# Side-chain swaps in a minibinder against a glucose-subfamily PTS IIA component

A binder at this site has to cover hydrophobic side chains that lie among histidines, threonines and carboxylates. Burying the nonpolar groups is favorable, but taking water away from their polar neighbors carries a cost. The target is the IIA component of a glucose-subfamily phosphotransferase system (PTS) from the Terrabacteria group, and the binder is a helical minibinder of 73 residues.

Target sequence: MGLLDFLKKQSADEKNVVPQSVHVQEEKLTVFAPATGRGVALADVPDPVFSGGVLGEGYGIWPDEGIIYAPVSGVISATTPTMHALGLTSKDGLEILIHVGVDTVEMRGDGFTSFVKQNEEVKAGQPLMSFDLKKIHAAKHPEVIIIAVTNTSELSGVTPVEPAEKIEAGAPILRVSEQTAGE

Starting binder sequence: SEEEKRLVEEAYAGFFPDPHAAAVYYVKKAFTKGFKLAANYLYADFHSFLILRGDTEGIEELEKAWRELIASQ

Co-folded model of the target and the binder:
């Protein structure tokens, strides 16, 4: 597991190796970046459904690397056979959709690899899947990672963190206001 | 759930041969079975696919179905 495994990971597209987790300083009602890259407001994502807010408040990340990390601790609540998207339900009751790229369902799973199964319990910062940035780009799809809180209408408010040129995986990107009525 | 996972798998298998029919059918099916995350997921992907291709009829049918489902809650 030493240096050789590290070097193979640097060559990109290594599908047999599960990456190391990133550290997440967990906070209640907080969604953390599932990827490292350039942050953008959801409204600026080139996907007409997500950018219009139909599926809730969210965030976009143009990734530097082809790895998705869990943005919350919780359960994998949905998977696709094409592996371009994942659904999670956090311990705090947040319903999170992660979508890799725009219209990448068209790739029919080419370039996507899952490390997790539906109903699997995951910890924030745990690697969930990998994707091949070169294949997405070659297929003429924007490779932006789209994060949406799909139960936004049931929450007190979802506030994005200010976009930045560099967002590290595991950094906070969305904060949810506490409910004024107790649970 | 295994039922929700199977439905999602069926939806994508049906989508590629006939995007209009699959989009409306499987979004409705997921929603009415109470598979909220699956319903949102399928709607987002199928809706974006139709929009990006300028499929006006498919867009109208799917949006109408979605509005009716939301109104029925």
């Amino acid at each position: 597991m030493g240096l050789l495994d590290f070097l193979k990971k640097q060559s990109a597209d290594e599908k047999n190796v599960v990456p190391q987790s990133v550290h997440v300083q967990e906070e209640k009602l907080t969604v953390f970046a599932p990827a490292t890259g350039r942050g953008v407001a959801l409204a600026d994502v080139p996907d007409p459904v997500f950018s219009g807010g139909v599926l809730g408040e969210g965030y976009g990340i143009w990734p530097d690397e082809g790895i998705i990390y869990a943005p919350v601790s919780g359960v994998i609540s949905a998977t696709t056979p094409t592996m371009h998207a994942l659904g999670l339900t956090s311990k705090d009751g947040l319903e999170i959709l992660i979508h890799v790229g725009v219209d990448t369902v068209e790739m029919r799973g080419d370039g996507f690899t899952s490390f997790v199964k539906q109903n699997e319990e995951v910890k924030a910062g745990q690697p969930l899947m990998s994707f091949d940035l070169k294949k997405i780009h070659a297929a003429k799809h924007p490779e932006v990672i789209i994060i949406a809180v799909t139960n936004t209408s049931e929450l007190s408010g979802v506030t994005p963190v200010e976009p930045a040129e560099k967002i590290e995986a595991g950094a906070p990107i969305l904060r949810v206001s506490e409910q004024t009525a107790g649970e | 759930s295994e039922e929700e996972k199977r439905l999602v798998e069926e939806a994508y298998a049906g989508f590629f041969p006939d995007p209009h029919a699959a989009a409306v059918y499987y979004v409705k099916k997921a929603f009415t079975k109470g598979f909220k995350l699956a319903a949102n997921y399928l709607y987002a992907d199928f809706h974006s696919f139709l929009i990006l291709r300028g499929d006006t009829e498919g867009i109208e049918e799917l949006e109408k179905a979605w509005r009716e489902l939301i109104a029925s809650q």

The starting binder meets the target mainly through helices 1 and 3. Each variant is built on the incumbent, the best design so far, and compared with it. All structures and binding outcomes here are predictions, with no experimental measurements behind them.

## Ala44Tyr + Ser48Ala

Where Ala44Tyr + Ser48Ala is made, the binder's predicted affinity falls steeply. In the incumbent's helix 3, Ala44 rests against target Phe50 and Leu55, and Ser48 hydrogen-bonds to target Asp47. The variant cannot be placed reliably on the target. Crowding by tyrosine and loss of the serine hydroxyl are both plausible causes, and the pair is dropped.

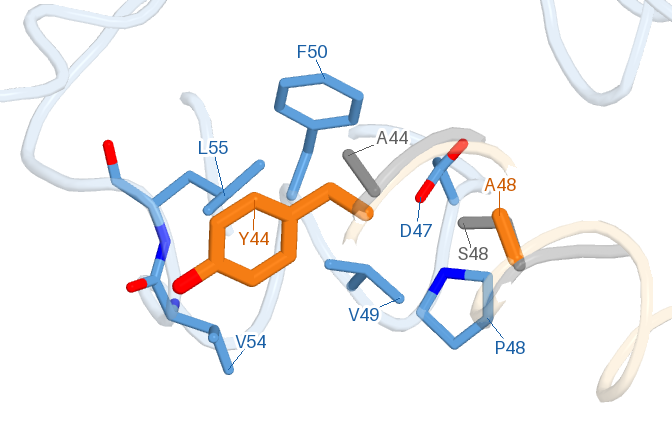
Ala44Tyr + Ser48Ala overlaid on the incumbent's pose, with old side chains gray, new ones orange, and target residues including Asp47, Phe50 and Leu55 blue. Here and below, any dashes link polar atoms that lie close in one sampled model; some don't hold up in repeat predictions, and the text doesn't count them.

## Ala44Val

In the computational screen, Ala44Val is predicted to weaken binding greatly. Valine adds just two methyl groups where alanine meets target Phe50 and Leu55, yet no dependable binding mode remains. Helix 3 probably lies too close to the target here to admit a branched side chain, and alanine stays.

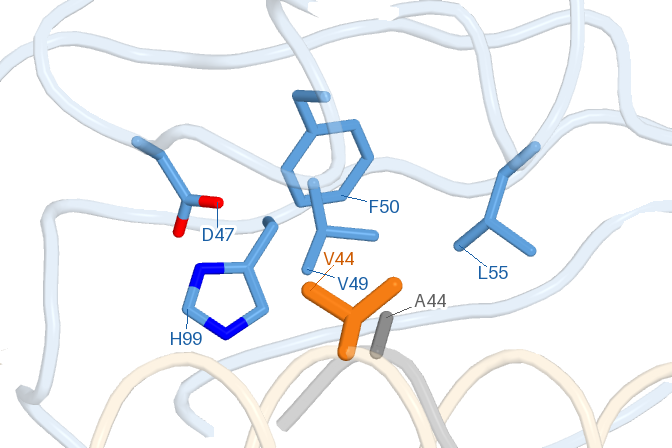
Ala44Val beside target Val49, Phe50, Leu55 and His99.

## Asn40Gln

The computed outcome of Asn40Gln is a less stable complex. Binder Asn40, on helix 3, lies against target Leu55, whereas the glutamine variant has no well-defined placement. Both side chains end in an amide, which suggests that the extra methylene is hard to accommodate. The incumbent stands.

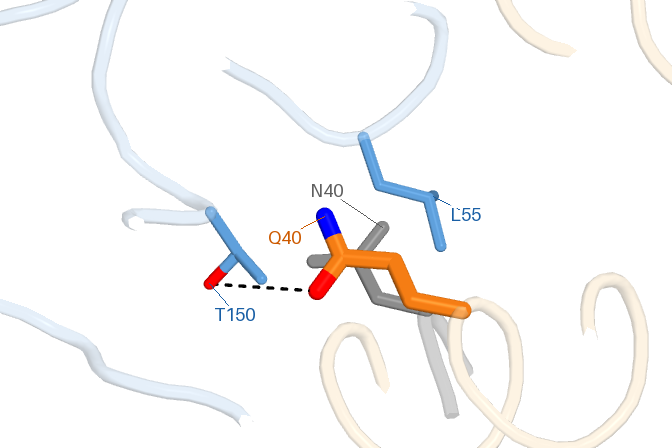
Asn40Gln with target Leu55 and Thr150.

## Val8Gln + Lys36Asn

The Val8Gln + Lys36Asn variant shows much poorer predicted binding. In the incumbent, Val8 on helix 1 touches target Thr80, and Lys36 on helix 3 forms salt bridges with target Glu95 and Glu154. The swaps make one position polar and the other neutral, and the variant's pose is uncertain. Either could be responsible, and neither is kept.

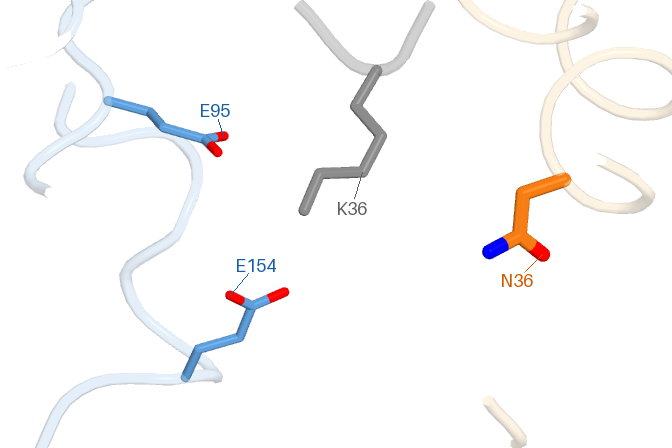
Lys36Asn overlaid on the incumbent's pose, near target Glu95 and Glu154.

## Glu9Val + Asp45Glu

With Glu9Val + Asp45Glu, modelled binding worsens sharply. Binder Glu9 on helix 1 contacts target Pro81, while Asp45 on helix 3 hydrogen-bonds to target His84 and His99 and touches Val105. The variant gives no trustworthy complex and is set aside. Glutamate may carry the carboxylate beyond the histidines, although the swap at position 9 could also contribute.

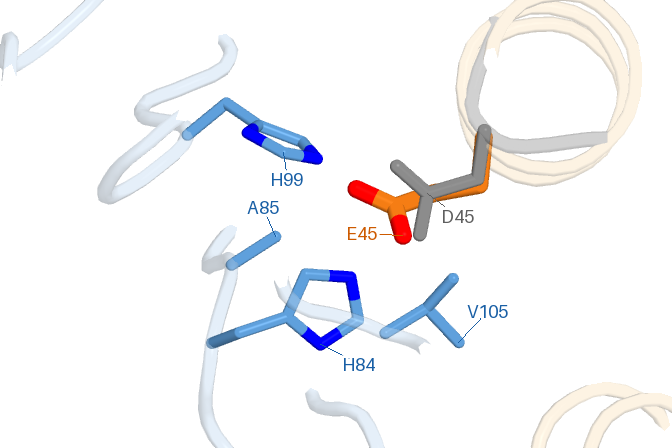
Asp45Glu overlaid on the incumbent's pose, with target His84, His99 and Val105.

## Lys5His + Tyr41Ile

For Lys5His + Tyr41Ile, binding is expected to be stronger than the incumbent's. On helix 1, Lys5 only grazes target Gln118, whereas His5 hydrogen-bonds to target Thr79. On helix 3, Ile41 keeps tyrosine's contacts with target Thr80, Ala85 and Leu97, but gives up Ala78 and the hydrogen bonds to Thr80 and the Ala85 backbone.

Elsewhere, binder Leu37 and Asn40 reach target Thr150, and binder Tyr43 reaches target Val49. Binder Tyr12, Ala44 and Ser48 lose target His84, Leu55 and Asp47, respectively. A compact aliphatic residue may seat helix 3 better, but neither swap can be credited alone. Both enter the new incumbent.

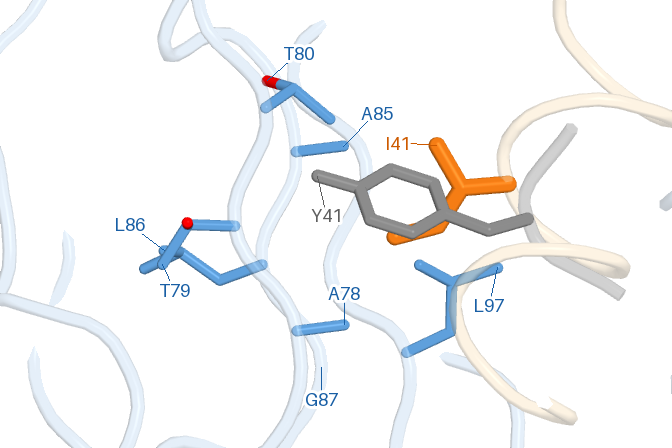
Tyr41Ile among target Ala78, Thr80, Ala85 and Leu97.

## Asn40Ser + His47Phe

Where Asn40Ser + His47Phe is made, predicted affinity is roughly preserved. Binder Ser40 still touches target Leu55 but loses Thr150. Farther along helix 3, Phe47 adds target Pro48 to the Val49 contact that histidine makes. The loss and gain may cancel, or both may be minor. The incumbent is retained.

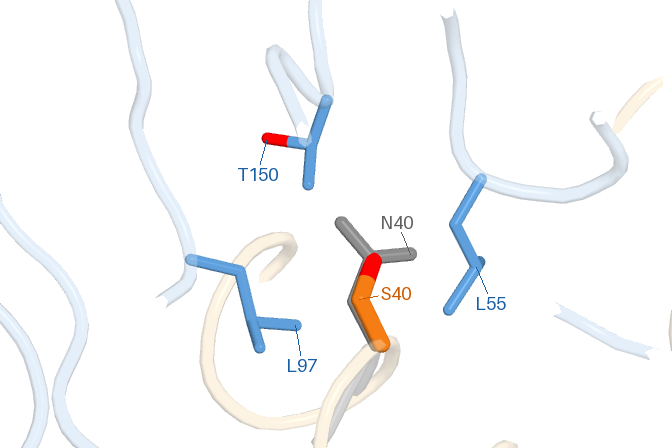
Asn40Ser near target Leu55, Leu97 and Thr150.

## Asp45Asn + His47Phe

Asp45Asn + His47Phe is predicted to weaken binding severely. The incumbent's Asp45 bonds to target His84 and His99 and its His47 touches target Val49, but the variant has no credible bound arrangement. Since Phe47 is tolerated alongside Ser40, suspicion falls on Asn45. Its amide is nearly the size of a carboxylate, so the histidines probably need the charge or the extra acceptor oxygen. Neither swap is adopted.

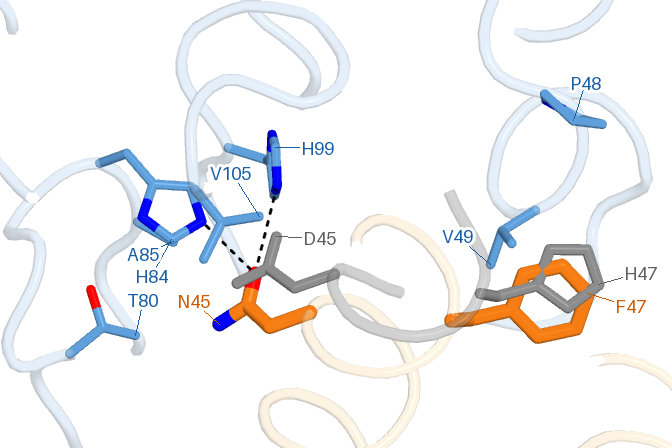
Asp45Asn + His47Phe with target Pro48, Val49, His84 and His99.

## Tyr12Thr

Tyr12Thr destabilizes the modelled complex. From helix 1, tyrosine spans target Thr80, Pro81 and Val105, while threonine reaches only Val105. Binder His5 and Val8 pick up target Pro81, but binder Phe16 loses target Val105. The small side chain probably covers this surface less fully, and tyrosine remains.

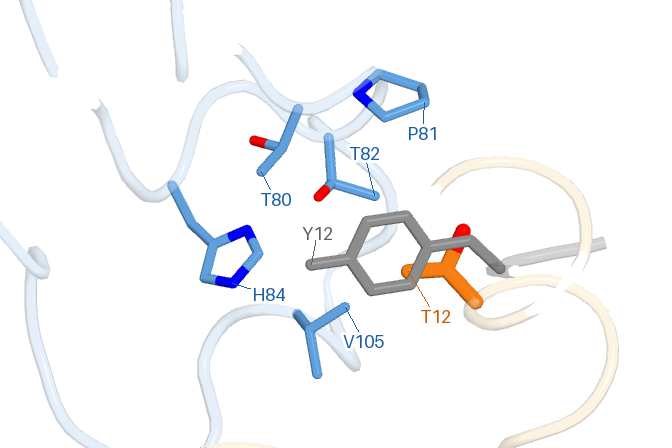
Tyr12Thr facing target Thr80, Pro81 and Val105.

## Glu4Leu

The Glu4Leu variant shows much better predicted binding. Glu4, near the start of helix 1, only skims target Ser77, Ala78 and Gln118, whereas leucine settles against Gln118. Binder Tyr12, Phe15 and Phe16 gain target His84, Val105 and Thr82, respectively. Meanwhile the bond from binder His5 to target Thr79 disappears, and binder Val8 and Glu9 draw away from target Thr80 and Pro81.

Leucine is cheaper to bury than an unpaired carboxylate, and it may shift helix 1 in favor of its aromatic contacts. This variant becomes the incumbent.

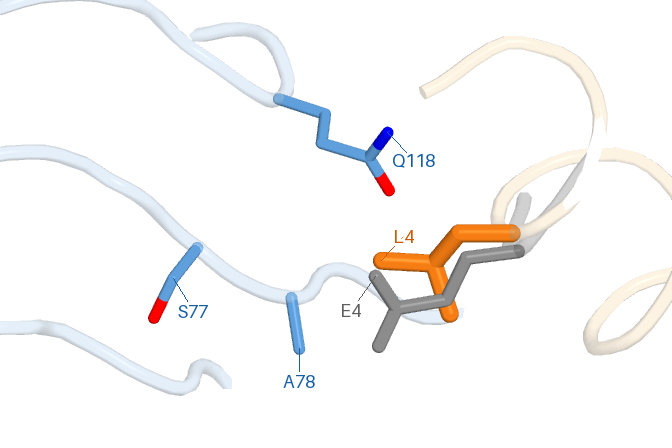
Glu4Leu next to target Ser77, Ala78 and Gln118.

## Tyr43Ser

With Tyr43Ser, computed binding worsens greatly. The incumbent's tyrosine on helix 3 leans on target Val49, and the serine variant cannot be positioned with confidence. The ring likely supplies nonpolar cover that a short, polar side chain cannot replace. The swap is discarded.

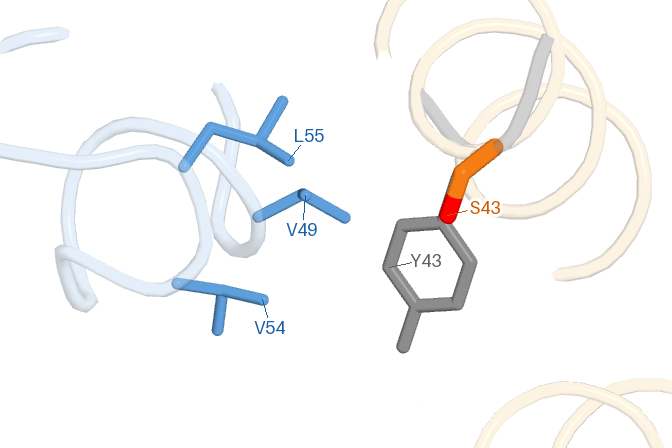
Tyr43Ser with target Val49, Val54 and Leu55.

## Val8Tyr + Asp45Leu

For Val8Tyr + Asp45Leu, binding is expected to be far weaker than the incumbent's. Binder Val8 now only brushes target Thr79, Thr80 and Pro81, while binder Asp45 still bonds to target His84 and His99. Leucine cannot make those hydrogen bonds, and tyrosine may crowd helix 1. No reliable structure emerges to clarify their roles, and the incumbent stands.

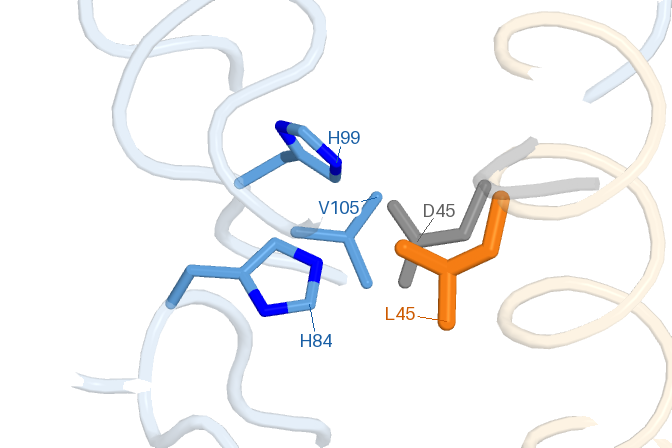
Asp45Leu facing target His84, His99 and Val105.

## Val8Lys

Where Val8Lys is made, predicted affinity drops sharply. In place of valine's faint contact, lysine lies along target Thr79 and hydrogen-bonds to its backbone, its side chain and Gln118. However, binder Ser1 and Leu4 both lose target Gln118, and binder Tyr12 loses target His84. The new bonds apparently fail to repay the displaced contacts and the cost of desolvating a charge. Valine stays.

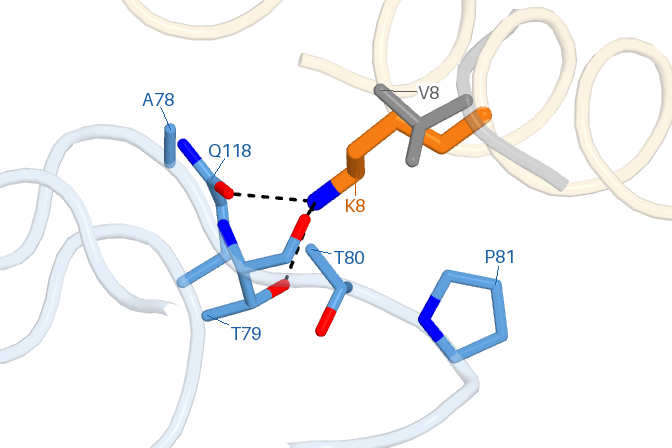
Val8Lys near target Thr79, Thr80, Pro81 and Gln118.

## Phe49Met + Ile51Arg

In the computational screen, Phe49Met + Ile51Arg is predicted to strengthen binding. Both positions lie late in helix 3. Met49 keeps phenylalanine's contact with target Glu106 and adds Val105. Arg51 keeps isoleucine's contact with target Pro48 and adds salt bridges to Asp47 and Asp103.

Binder Leu37, Tyr43 and Ser48 also gain contact with target Ile96, Val54 and Asp103, respectively, while binder Tyr12 loses target His84. Arginine seems well suited to this acidic rim, offering a nonpolar stem and a positive tip, but its share cannot be separated from methionine's. Both swaps are carried forward.

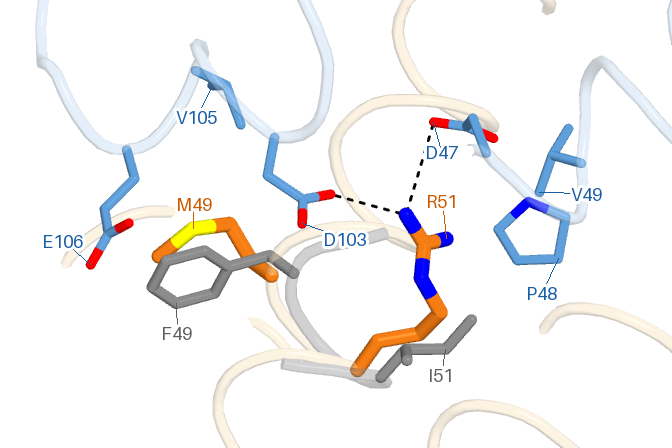
Phe49Met + Ile51Arg with target Asp47, Pro48, Asp103, Val105 and Glu106.

## His5Arg + Phe31Met

The computed outcome of His5Arg + Phe31Met is a complex of about the same stability. Arg5, like histidine, hardly reaches target Gln118, and position 31 on helix 2 makes no lasting target contact with either side chain. A salt bridge from binder Lys36 to target Glu154 appears without evident benefit. The incumbent is unchanged.

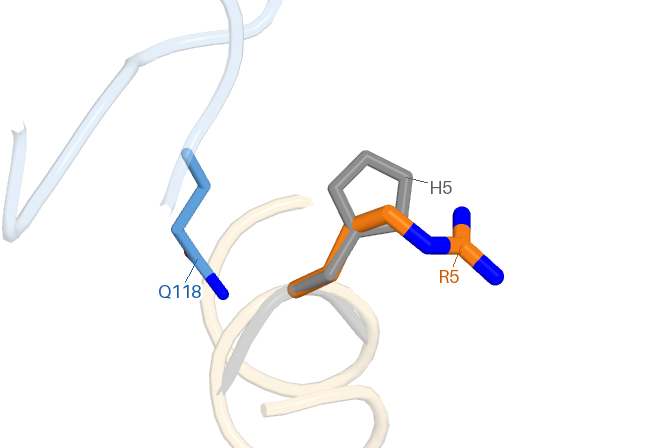
His5Arg beside target Gln118.

## Tyr12Trp + Trp66Tyr

The Tyr12Trp + Trp66Tyr variant shows essentially unchanged predicted binding. Binder Trp12 keeps target Val105 but loses Thr80 and Pro81, while Tyr66 on helix 4 adds target Val54 to the existing Leu55 contact. Binder Val8 and Ile41 gain contacts, and Ser1, Phe15 and Phe16 lose some.

Threonine at position 12 gives up the same target residues and fares worse, so those contacts alone do not explain the outcomes. Aromatic bulk may matter, or Tyr66 may compensate. The pair is not adopted.

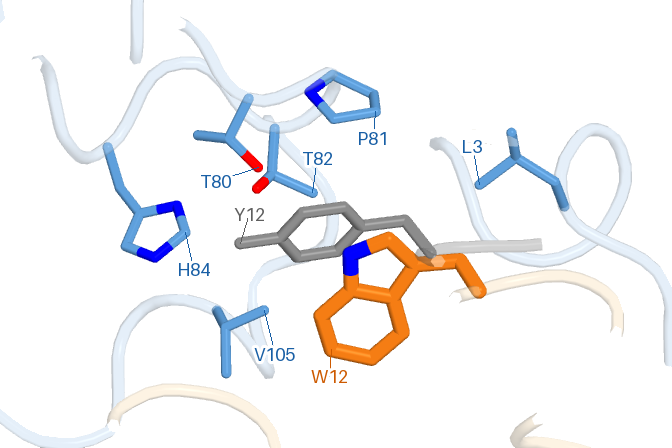
Tyr12Trp near target Thr80, Pro81, His84 and Val105.

## Phe31Met

With Phe31Met alone, modelled binding holds about level. Neither side chain at this helix 2 position engages the target steadily. The salt bridge between binder Lys36 and target Glu154 appears again, so it does not require Arg5, and again it brings no clear gain. Phenylalanine stays.

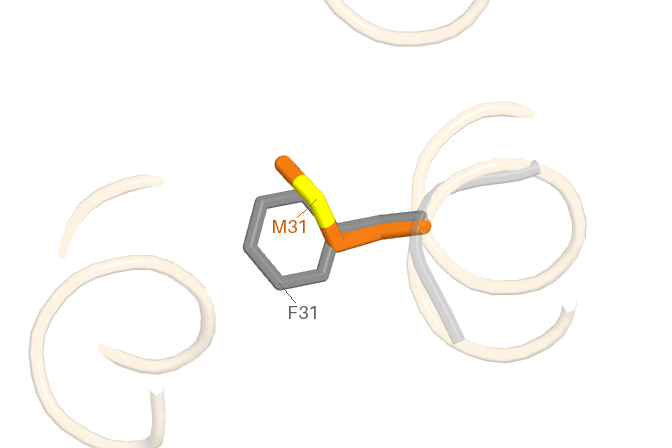
Phe31Met, with no target residue close enough to be drawn.

## The best design and what the target favors

The best design overall carries Glu4Leu + Lys5His + Tyr41Ile + Phe49Met + Ile51Arg. It is predicted to bind far better than the starting design, and its interface is modelled with confidence.

Final binder sequence: SEELHRLVEEAYAGFFPDPHAAAVYYVKKAFTKGFKLAANILYADFHSMLRLRGDTEGIEELEKAWRELIASQ

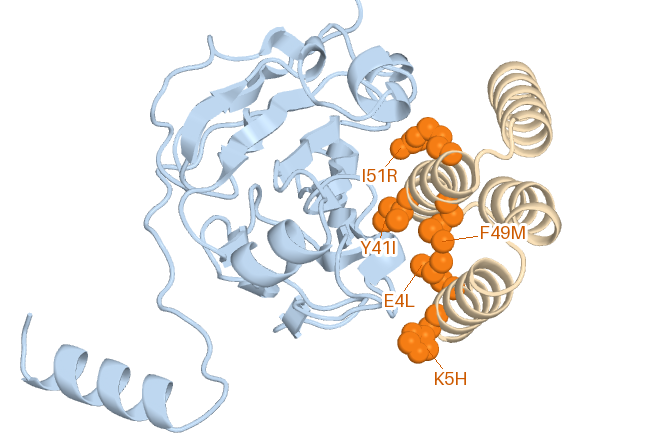
The whole final complex, with the target pale blue, the binder pale orange, and side chains that differ from the start as orange spheres.

The predictions favor a binder anchored by helix 3, with Asp45 facing target His84 and His99 and a small Ala44 against target Phe50. Around them they favor nonpolar cover, with binder Tyr43 over target Val49 and Val54, and binder Leu37 and Ile41 on target Leu97. At the acidic rim, the preferred combination is a flexible Met49 with a positive Arg51 that reaches target Asp47 and Asp103. That pair, like His5 with Ile41, is supported only jointly. On helix 1, the predictions favor leucine at 4 against target Gln118, a compact valine at 8, and an aromatic ring at 12 near target Val105.

They disfavor added bulk at binder position 44, a longer amide at 40, small polar residues at 12 or 43, and lysine at 8. Every variant that replaces Asp45 is also predicted to bind far more weakly, although each carries a second swap. A new hydrogen bond or salt bridge does not by itself ensure better predicted binding, and it has to be weighed against the contacts it displaces.